# A nanobody against a VOC domain-containing protein

The target, a VOC domain-containing protein: MIKGFGGIFWRTRNLEAIKKWYSDVLQVEIEDWNGTVIKPQAGNETIFSFFSENDSYFPTEQQVMLNFQVYNLDETIKHLEQIGVPLAKKKESSEFGQFIWIEDPEGRLIELWEK

The starting nanobody: QVQLVESGGGLVQAGGSLRLSCAASGRTISDYTMGWFRQAPGKEREIVGAIIWSIGLTYYADSVRGRVTISRDYAQNTVYLQMNSLKPEDTAVYYCAAFEGTGPTKSLGPEEFDYWGQGTQVTVSS

In silico complex, binder last:
């Protein structure tokens, strides 16, 4: 029935600012239609799951947290420093990989993950 | 409190397969990270694999990668360990363990797991 994810669509209070921020952070061009196509790469799987409403893994007032899988988290951290995007919390590591978090201009917590 | 009960152990020939079960009672395990550990005679307890129940993310130790799969049964509150291509060195007591947590950032050392089953013996004959 389902072939896979077809898209994620979000509302924003400032379209110009959010496009630039995500373009700089993800190192992709956000096109004139206000989006980009992210093609899955080898070794990338998308998790679709649910957290209980009181689970505190990410802010309880936030309905969705995007997780972007990255090739090299240390290089990603250097890039974020160069463009002035601070980490929202310290880098964490486990057998599941390495993780950092950043906050977009509208307060969304975003997770970056090297598996 | 969560109580964990393993089952499905036994004697199997090398190259064979076995499925272990870990049934949880007392609480629904949806807020838990579940682990499978094993301990061979004279050796330390080692992780085999783990699953974060809510998000389905799995980890497998290098010694078993490609030969085991962890799965869930929501209705029965049960975690399974499917083991294939079994070798004599897989002979051990296998333990199910759990800790409360849904995020993937906590270490999977045995000291991090709060709840443990009694263990089930798996013996792989040559």
């Amino acid at each position: 029935m389902i072939k896979g994810f077809g898209g994620i669509f979000w509302r924003t209070r400032n379209l110009e600012a959010i496009k630039k921020w995500y373009s700089d952070v993800l190192q992709v061009e956000i096109e004139d239609w206000n989006g980009t196509v992210i093609k899955p790469q080898a070794g990338n799987e998308t998790i679709f799951s649910f957290f209980s409403e009181n689970d505190s893994y990410f802010p309880t007032e936030q309905q969705v947290m995007l997780n972007f899988q990255v090739y090299n988290l240390d290089e990603t951290i250097k890039h974020l420093e160069q463009i002035g995007v601070p980490l929202a919390k310290k880098k964490e590591s486990s057998e599941f990989g390495q993780f950092i978090w950043i906050e977009d201009p509208e307060g969304r917590l975003i997770e970056l993950w090297e598996k | 409190q969560v109580q964990l009960v393993e089952s499905g152990g036994g004697l199997v020939q090398a190259g064979g397969s076995l499925r272990l079960s870990c049934a949880a009672s007392g609480r629904t395990i949806s807020d838990y990270t579940m682990g499978w550990f094993r301990q061979a005679p004279g050796k330390e307890r080692e992780i085999v694999g783990a699953i974060i129940w809510s998000i389905g993310l799995t980890y497998y130790a290098d010694s078993v990668r490609g030969r085991v799969t962890i799965s869930r049964d929501y209705a029965q509150n049960t975690v399974y360990l499917q083991m294939n291509s079994l070798k004599p060195e897989d002979t051990a007591v296998y333990y199910c363990a759990a800790f409360e947590g849904t995020g993937p950032t906590k270490s999977l050392g045995p000291e991090e797991f709060d709840y443990w089953g009694q263990g089930t013996q798996v013996t792989v004959s040559s």

The site combines strand residues of the target (Glu92, Ser93, Ser94, Phe99, Trp101, Trp113) with loop residues (Ile47, Ser49 to Ser52, Asp55 to Tyr57, Glu95, Phe96, Lys115). It offers aromatic surfaces bordered by acids and serines, which the nanobody meets mainly through CDR2 and CDR3. Both chains are numbered sequentially, without an antibody numbering scheme.

All structures and outcomes here are computed predictions, untested by experiment. Each round alters the nanobody and is compared with the working design, the best so far. Replacements carry forward only when the variant improves on it.

## Round 1: Ile55 to Val, Leu108 to Met

This pair is predicted to weaken binding. In the starting design, Ile55 of CDR2 rests against target Ser49 and Phe51, while Leu108 of CDR3 covers target Glu95 and Phe96 and makes a backbone hydrogen bond to Glu95. The variant has no reliable placement. Valine's shorter reach or methionine's flexibility could be responsible.

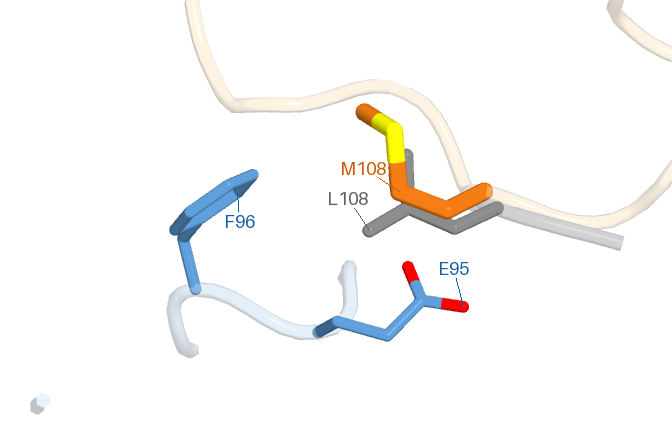
Leu108 to Met beside target Glu95 and Phe96, with the old side chain gray, the new one orange and target residues blue. The close-ups each come from a single predicted structure, whose polar contacts are dashed; the description keeps to bonds found in a majority of the models.

## Round 2: Tyr59 to Lys, Leu108 to Asn

The variant scores far below the working design. Tyr59 of CDR2 shares target Glu95 and Phe96 with Leu108, and without them the binding geometry becomes uncertain. Polar side chains probably make a poor cover for the phenyl ring, even though lysine could in principle pair with the glutamate.

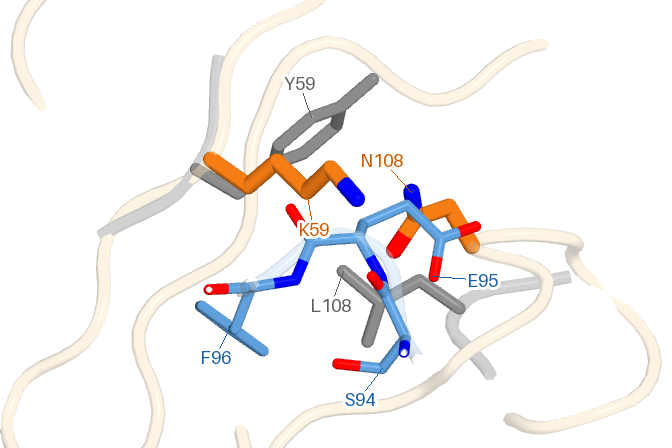
Leu108 to Asn and Tyr59 to Lys, overlaid on the earlier pose near target Ser94, Glu95 and Phe96.

## Round 3: Ile55 to Leu, Gly103 to Tyr

These replacements are predicted to be beneficial and are kept. Leu55 retains target Phe51 and trades Ser49 for the more hydrophobic Ile47. In CDR3, Gly103 only grazed target Tyr57, whereas tyrosine packs against Asp55 and Tyr57 and hydrogen-bonds to Asp55 and the Tyr57 backbone. Either gain may offset the hydrogen bond that binder Thr102 loses to Asp55.

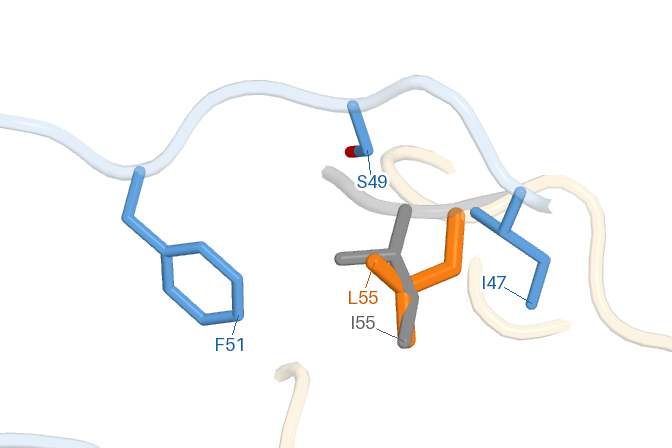
Ile55 to Leu with target Ile47, Ser49 and Phe51.

## Round 4: Thr102 to Pro, Lys106 to Ile, Gly109 to Asp

Much weaker binding is predicted. These CDR3 residues had only marginal contacts, Thr102 with target Phe51 and Asp55, Lys106 with Ser94 and Glu95, and Gly109 with Glu95, so lost packing hardly explains why the variant finds no dependable pose. Proline may distort the loop, or aspartate may repel Glu95.

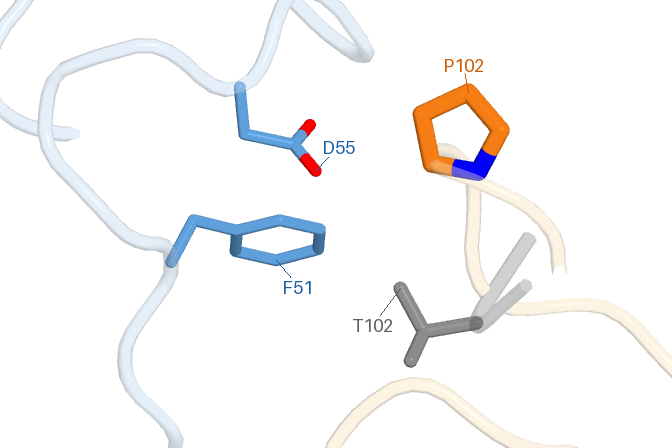
Thr102 to Pro, superimposed on the earlier pose beside target Phe51 and Asp55.

## Round 5: Thr102 to Tyr

This replacement is predicted to strengthen binding and joins the working design. Where threonine skimmed target Phe51 and Asp55, tyrosine packs against both and hydrogen-bonds to Asp55. As the only change, it earns the credit, probably because a ring bearing a hydroxyl suits an aromatic neighbor and an acidic one together.

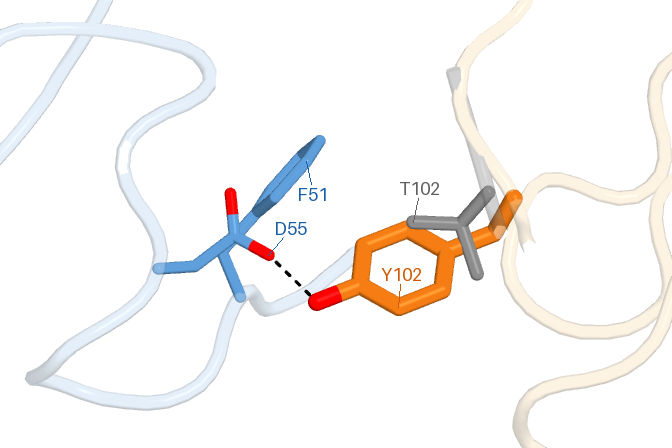
Thr102 to Tyr with target Phe51 and Asp55.

## Round 6: Tyr103 to Gly, Thr105 to Phe

The pair is predicted to be strongly deleterious. Glycine gives up the side-chain contacts with target Asp55 and Tyr57. Thr105 of CDR3 lay against target Glu92, Phe99 and Trp101 and hydrogen-bonded to Glu92; phenylalanine lacks its hydroxyl and may be too bulky. No convincing complex emerges.

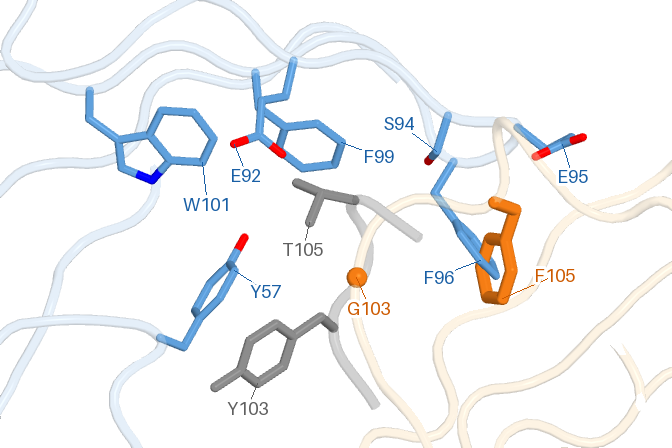
Thr105 to Phe and Tyr103 to Gly, laid on the earlier pose near target Tyr57, Glu92, Phe99 and Trp101.

## Round 7: Ile29 to Leu, Ser54 to Asn

The variant is predicted to bind more tightly, and both changes stay. Position 29 in CDR1 makes no lasting target contact with either side chain. In CDR2, Asn54 keeps serine's backbone hydrogen bond to target Ser49 and adds bonds to Ser49 and the Phe50 backbone. Its amide, both donor and acceptor, is the likelier contributor, though it is not tested alone.

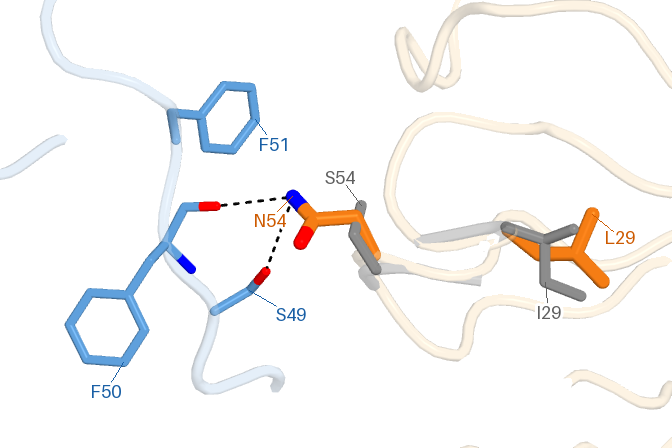
Ser54 to Asn and Ile29 to Leu, with target Ser49, Phe50 and Phe51.

## Round 8: Phe99 to Leu, Gly101 to Ser, Thr105 to Ser

This combination scores below the working design. Binder positions 99 and 101 in CDR3 stay clear of steady target contact, and Ser105 preserves threonine's hydrogen bond and packing partners. Elsewhere, binder Leu55 loses target Phe51 and binder Leu57 loses Ile47. The local contacts do not explain the decline, which may reflect a shift in the loops.

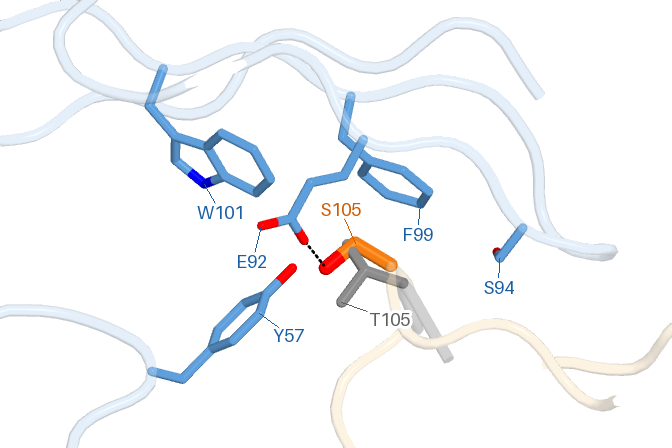
Thr105 to Ser among target Tyr57, Glu92, Ser94, Phe99 and Trp101.

## Round 9: Tyr59 to Lys, Leu108 to Met

A large loss of affinity is predicted. Both residues covering target Glu95 and Phe96 change again, and the nanobody's position is unresolved. Keeping position 108 hydrophobic is evidently not enough alongside Lys59.

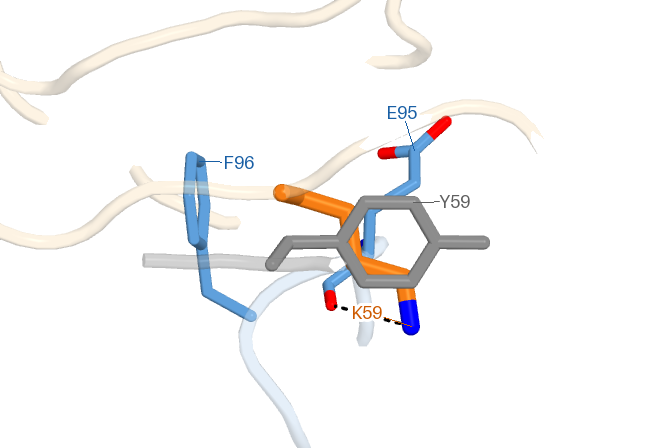
Tyr59 to Lys beside target Glu95 and Phe96.

## Round 10: Tyr103 to Arg, Leu108 to Asp

These replacements are predicted to weaken binding greatly. Arginine might pair with target Asp55, but it removes the ring that lay against Tyr57. Aspartate puts a negative charge where leucine met target Glu95 and Phe96. Both are plausible costs, with no trustworthy pose to distinguish them.

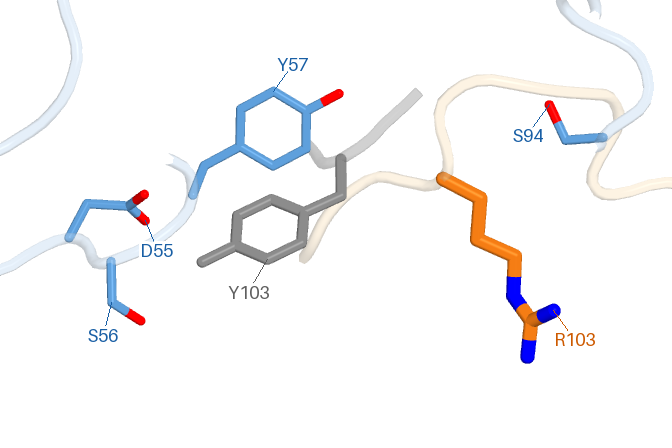
Tyr103 to Arg, overlaid on the earlier pose near target Asp55, Ser56, Tyr57 and Ser94.

## Round 11: Met34 to Val, Tyr103 to Trp, Ser107 to Thr

The variant scores above the working design and succeeds it. Trp103 still hydrogen-bonds to target Asp55 and spreads over Asp55, Ser56 and Tyr57, though the bond to the Tyr57 backbone goes. Thr107 of CDR3 settles against target Ser94, which serine only brushed. Binder Tyr102 moves its hydrogen bond from Asp55 to the target's Ser52 backbone, while position 34 in CDR1 remains outside the interface. Broader packing may explain the gain.

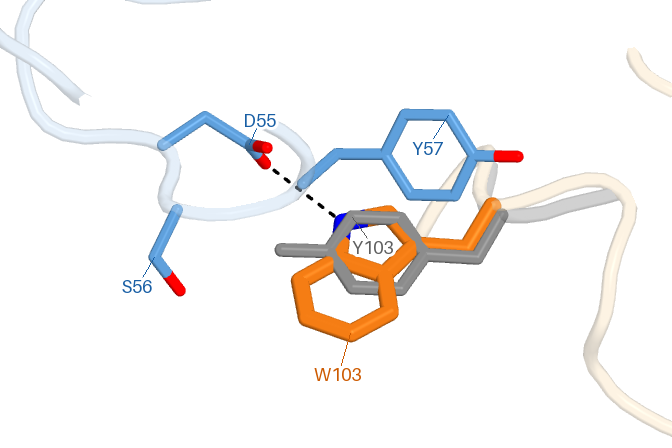
Tyr103 to Trp with target Asp55, Ser56 and Tyr57.

## Round 12: Tyr102 to Phe, Pro104 to Thr

The predicted effect is strongly deleterious. Phenylalanine lacks the hydroxyl available to bond with the target's Ser52 backbone. Pro104 of CDR3 sat against target Tyr57 and Phe99, with a backbone hydrogen bond to Ser94, and threonine may loosen that arrangement. The variant cannot be placed with confidence.

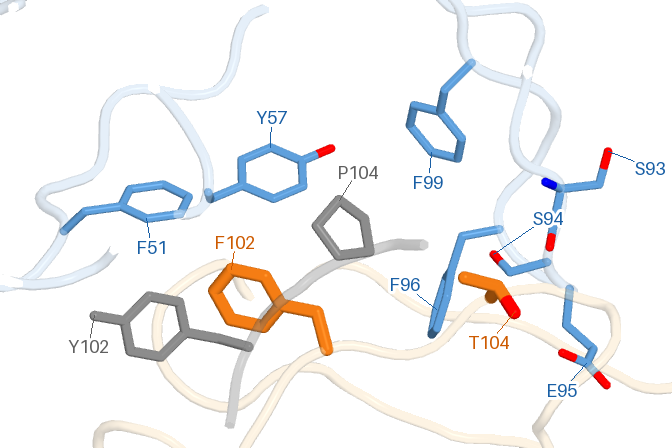
Tyr102 to Phe and Pro104 to Thr, laid on the earlier pose near target Phe51, Tyr57, Ser94 and Phe99.

## Round 13: Asn54 to Asp, Tyr102 to Phe

This variant is predicted to bind much more weakly. Asp54 loses asparagine's hydrogen bonds and scarcely reaches target Ser49. Phe102 keeps target Phe51 but loses Asp55 and the Ser52 backbone bond, and binder Thr107 leaves Ser94. Both replacements preserve shape while removing a donor, suggesting that shape alone is insufficient.

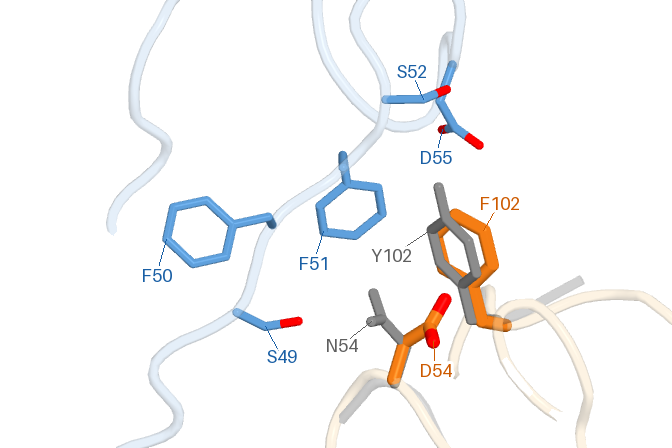
Tyr102 to Phe and Asn54 to Asp, with target Ser49, Phe50, Phe51, Ser52 and Asp55.

## Round 14: Tyr59 to Trp, Leu108 to Tyr

The pair scores far below the working design. Both side chains facing target Glu95 and Phe96 grow, and no clear binding mode remains. Larger rings may crowd a surface that tyrosine and leucine already cover.

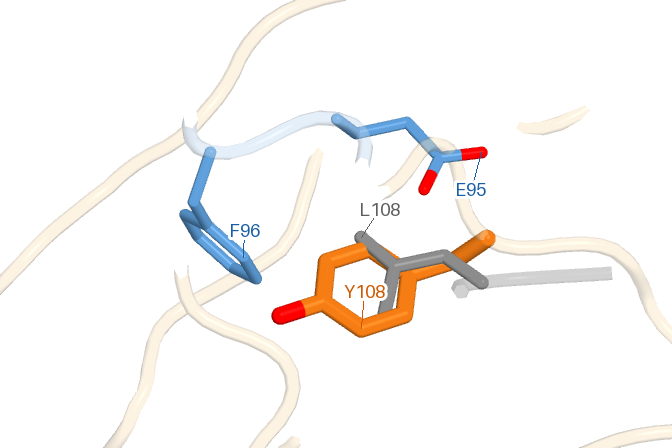
Leu108 to Tyr, superimposed on the earlier pose beside target Glu95 and Phe96.

## Round 15: Leu57 to His, Pro104 to Ala

Binding is predicted to weaken sharply. Leu57 of CDR2 lay against target Phe96 and Trp113, a nonpolar setting that may suit histidine poorly. Alanine offers target Tyr57 and Phe99 less surface than proline and restrains the loop less. The pose is too uncertain to separate these effects.

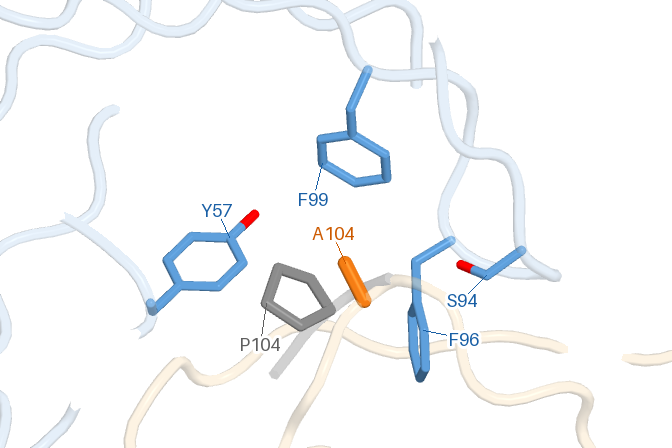
Pro104 to Ala, overlaid on the earlier pose near target Tyr57, Ser94, Phe96 and Phe99.

## Round 16: Leu55 to Ile, Tyr59 to Ser

These replacements are predicted to be markedly deleterious. Ile55 keeps target Ile47 but exchanges Phe51 for Ser49, and neighboring Asn54 loses its added bonds to Ser49 and Phe50. Ser59 still touches target Glu95 and Phe96 and gains a hydrogen bond to the Glu95 backbone, while binder Tyr102 regains its bond to Asp55. These gains apparently cannot repay the disturbed CDR2 contacts and the missing ring.

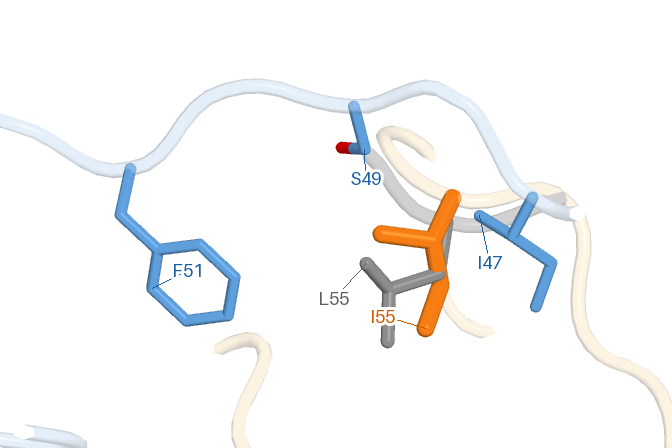
Leu55 to Ile with target Ile47, Ser49 and Phe51.

## Round 17: Tyr102 to Trp, Thr107 to Val

Far weaker binding is predicted. Trp102 packs against target Phe50 and Phe51 but abandons Asp55 and the Ser52 backbone bond. Val107 only skirts target Ser93, Ser94 and Glu95, where threonine rested on Ser94. Each replacement removes a hydroxyl, which may matter on these polar edges.

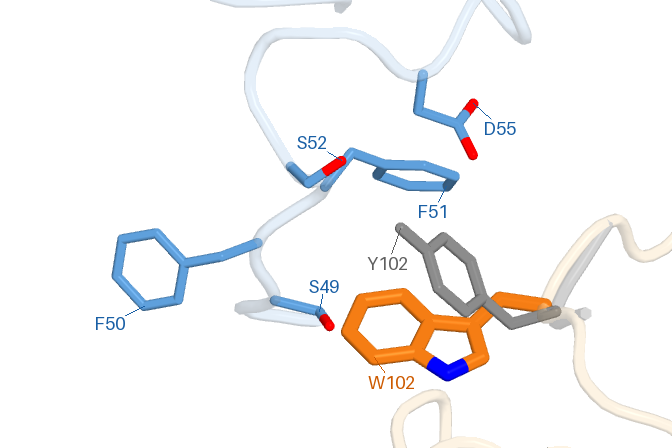
Tyr102 to Trp with target Ser49, Phe50, Phe51, Ser52 and Asp55.

## The final design

The best design comes from round 11. It scores far above the start and has a confidently predicted interface, carrying Leu29, Val34, Asn54, Leu55, Tyr102, Trp103 and Thr107 as replacements.

Its sequence: QVQLVESGGGLVQAGGSLRLSCAASGRTLSDYTVGWFRQAPGKEREIVGAIIWNLGLTYYADSVRGRVTISRDYAQNTVYLQMNSLKPEDTAVYYCAAFEGYWPTKTLGPEEFDYWGQGTQVTVSS

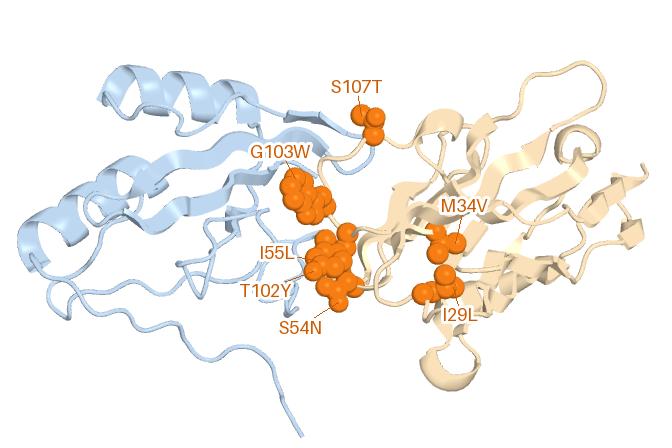
The final complex, with the target pale blue, the binder pale orange and side chains that differ from the start as orange spheres.

## What the target wants

The predictions favor close packing on the target's aromatic residues, with neutral hydrogen-bonding groups around them. In CDR2, that means an amide at 54 for target Ser49 and the Phe50 backbone, leucine at 55 for Ile47 and Phe51, and leucine at 57 for Phe96 and Trp113. Binder Ile52, never varied, also meets Phe96.

In CDR3, they favor aromatic donors: Tyr102 against target Phe51, Asp55 and the Ser52 backbone, and Trp103, or earlier tyrosine, along Asp55 to Tyr57. Compact residues follow, with Pro104 against target Tyr57 and Phe99, Thr105 bonding to Glu92 beside Phe99 and Trp101, and Thr107 on Ser94. Binder Tyr59 and Leu108 together cover target Glu95 and Phe96, and every variant altering either fares worse.

The predictions argue against disturbing that pair, replacing Pro104, removing the donors at 54 and 102, enlarging 105, or introducing charges at these contacts. Only Tyr102 is supported by a replacement made alone, so the other preferences are inferences from combined changes.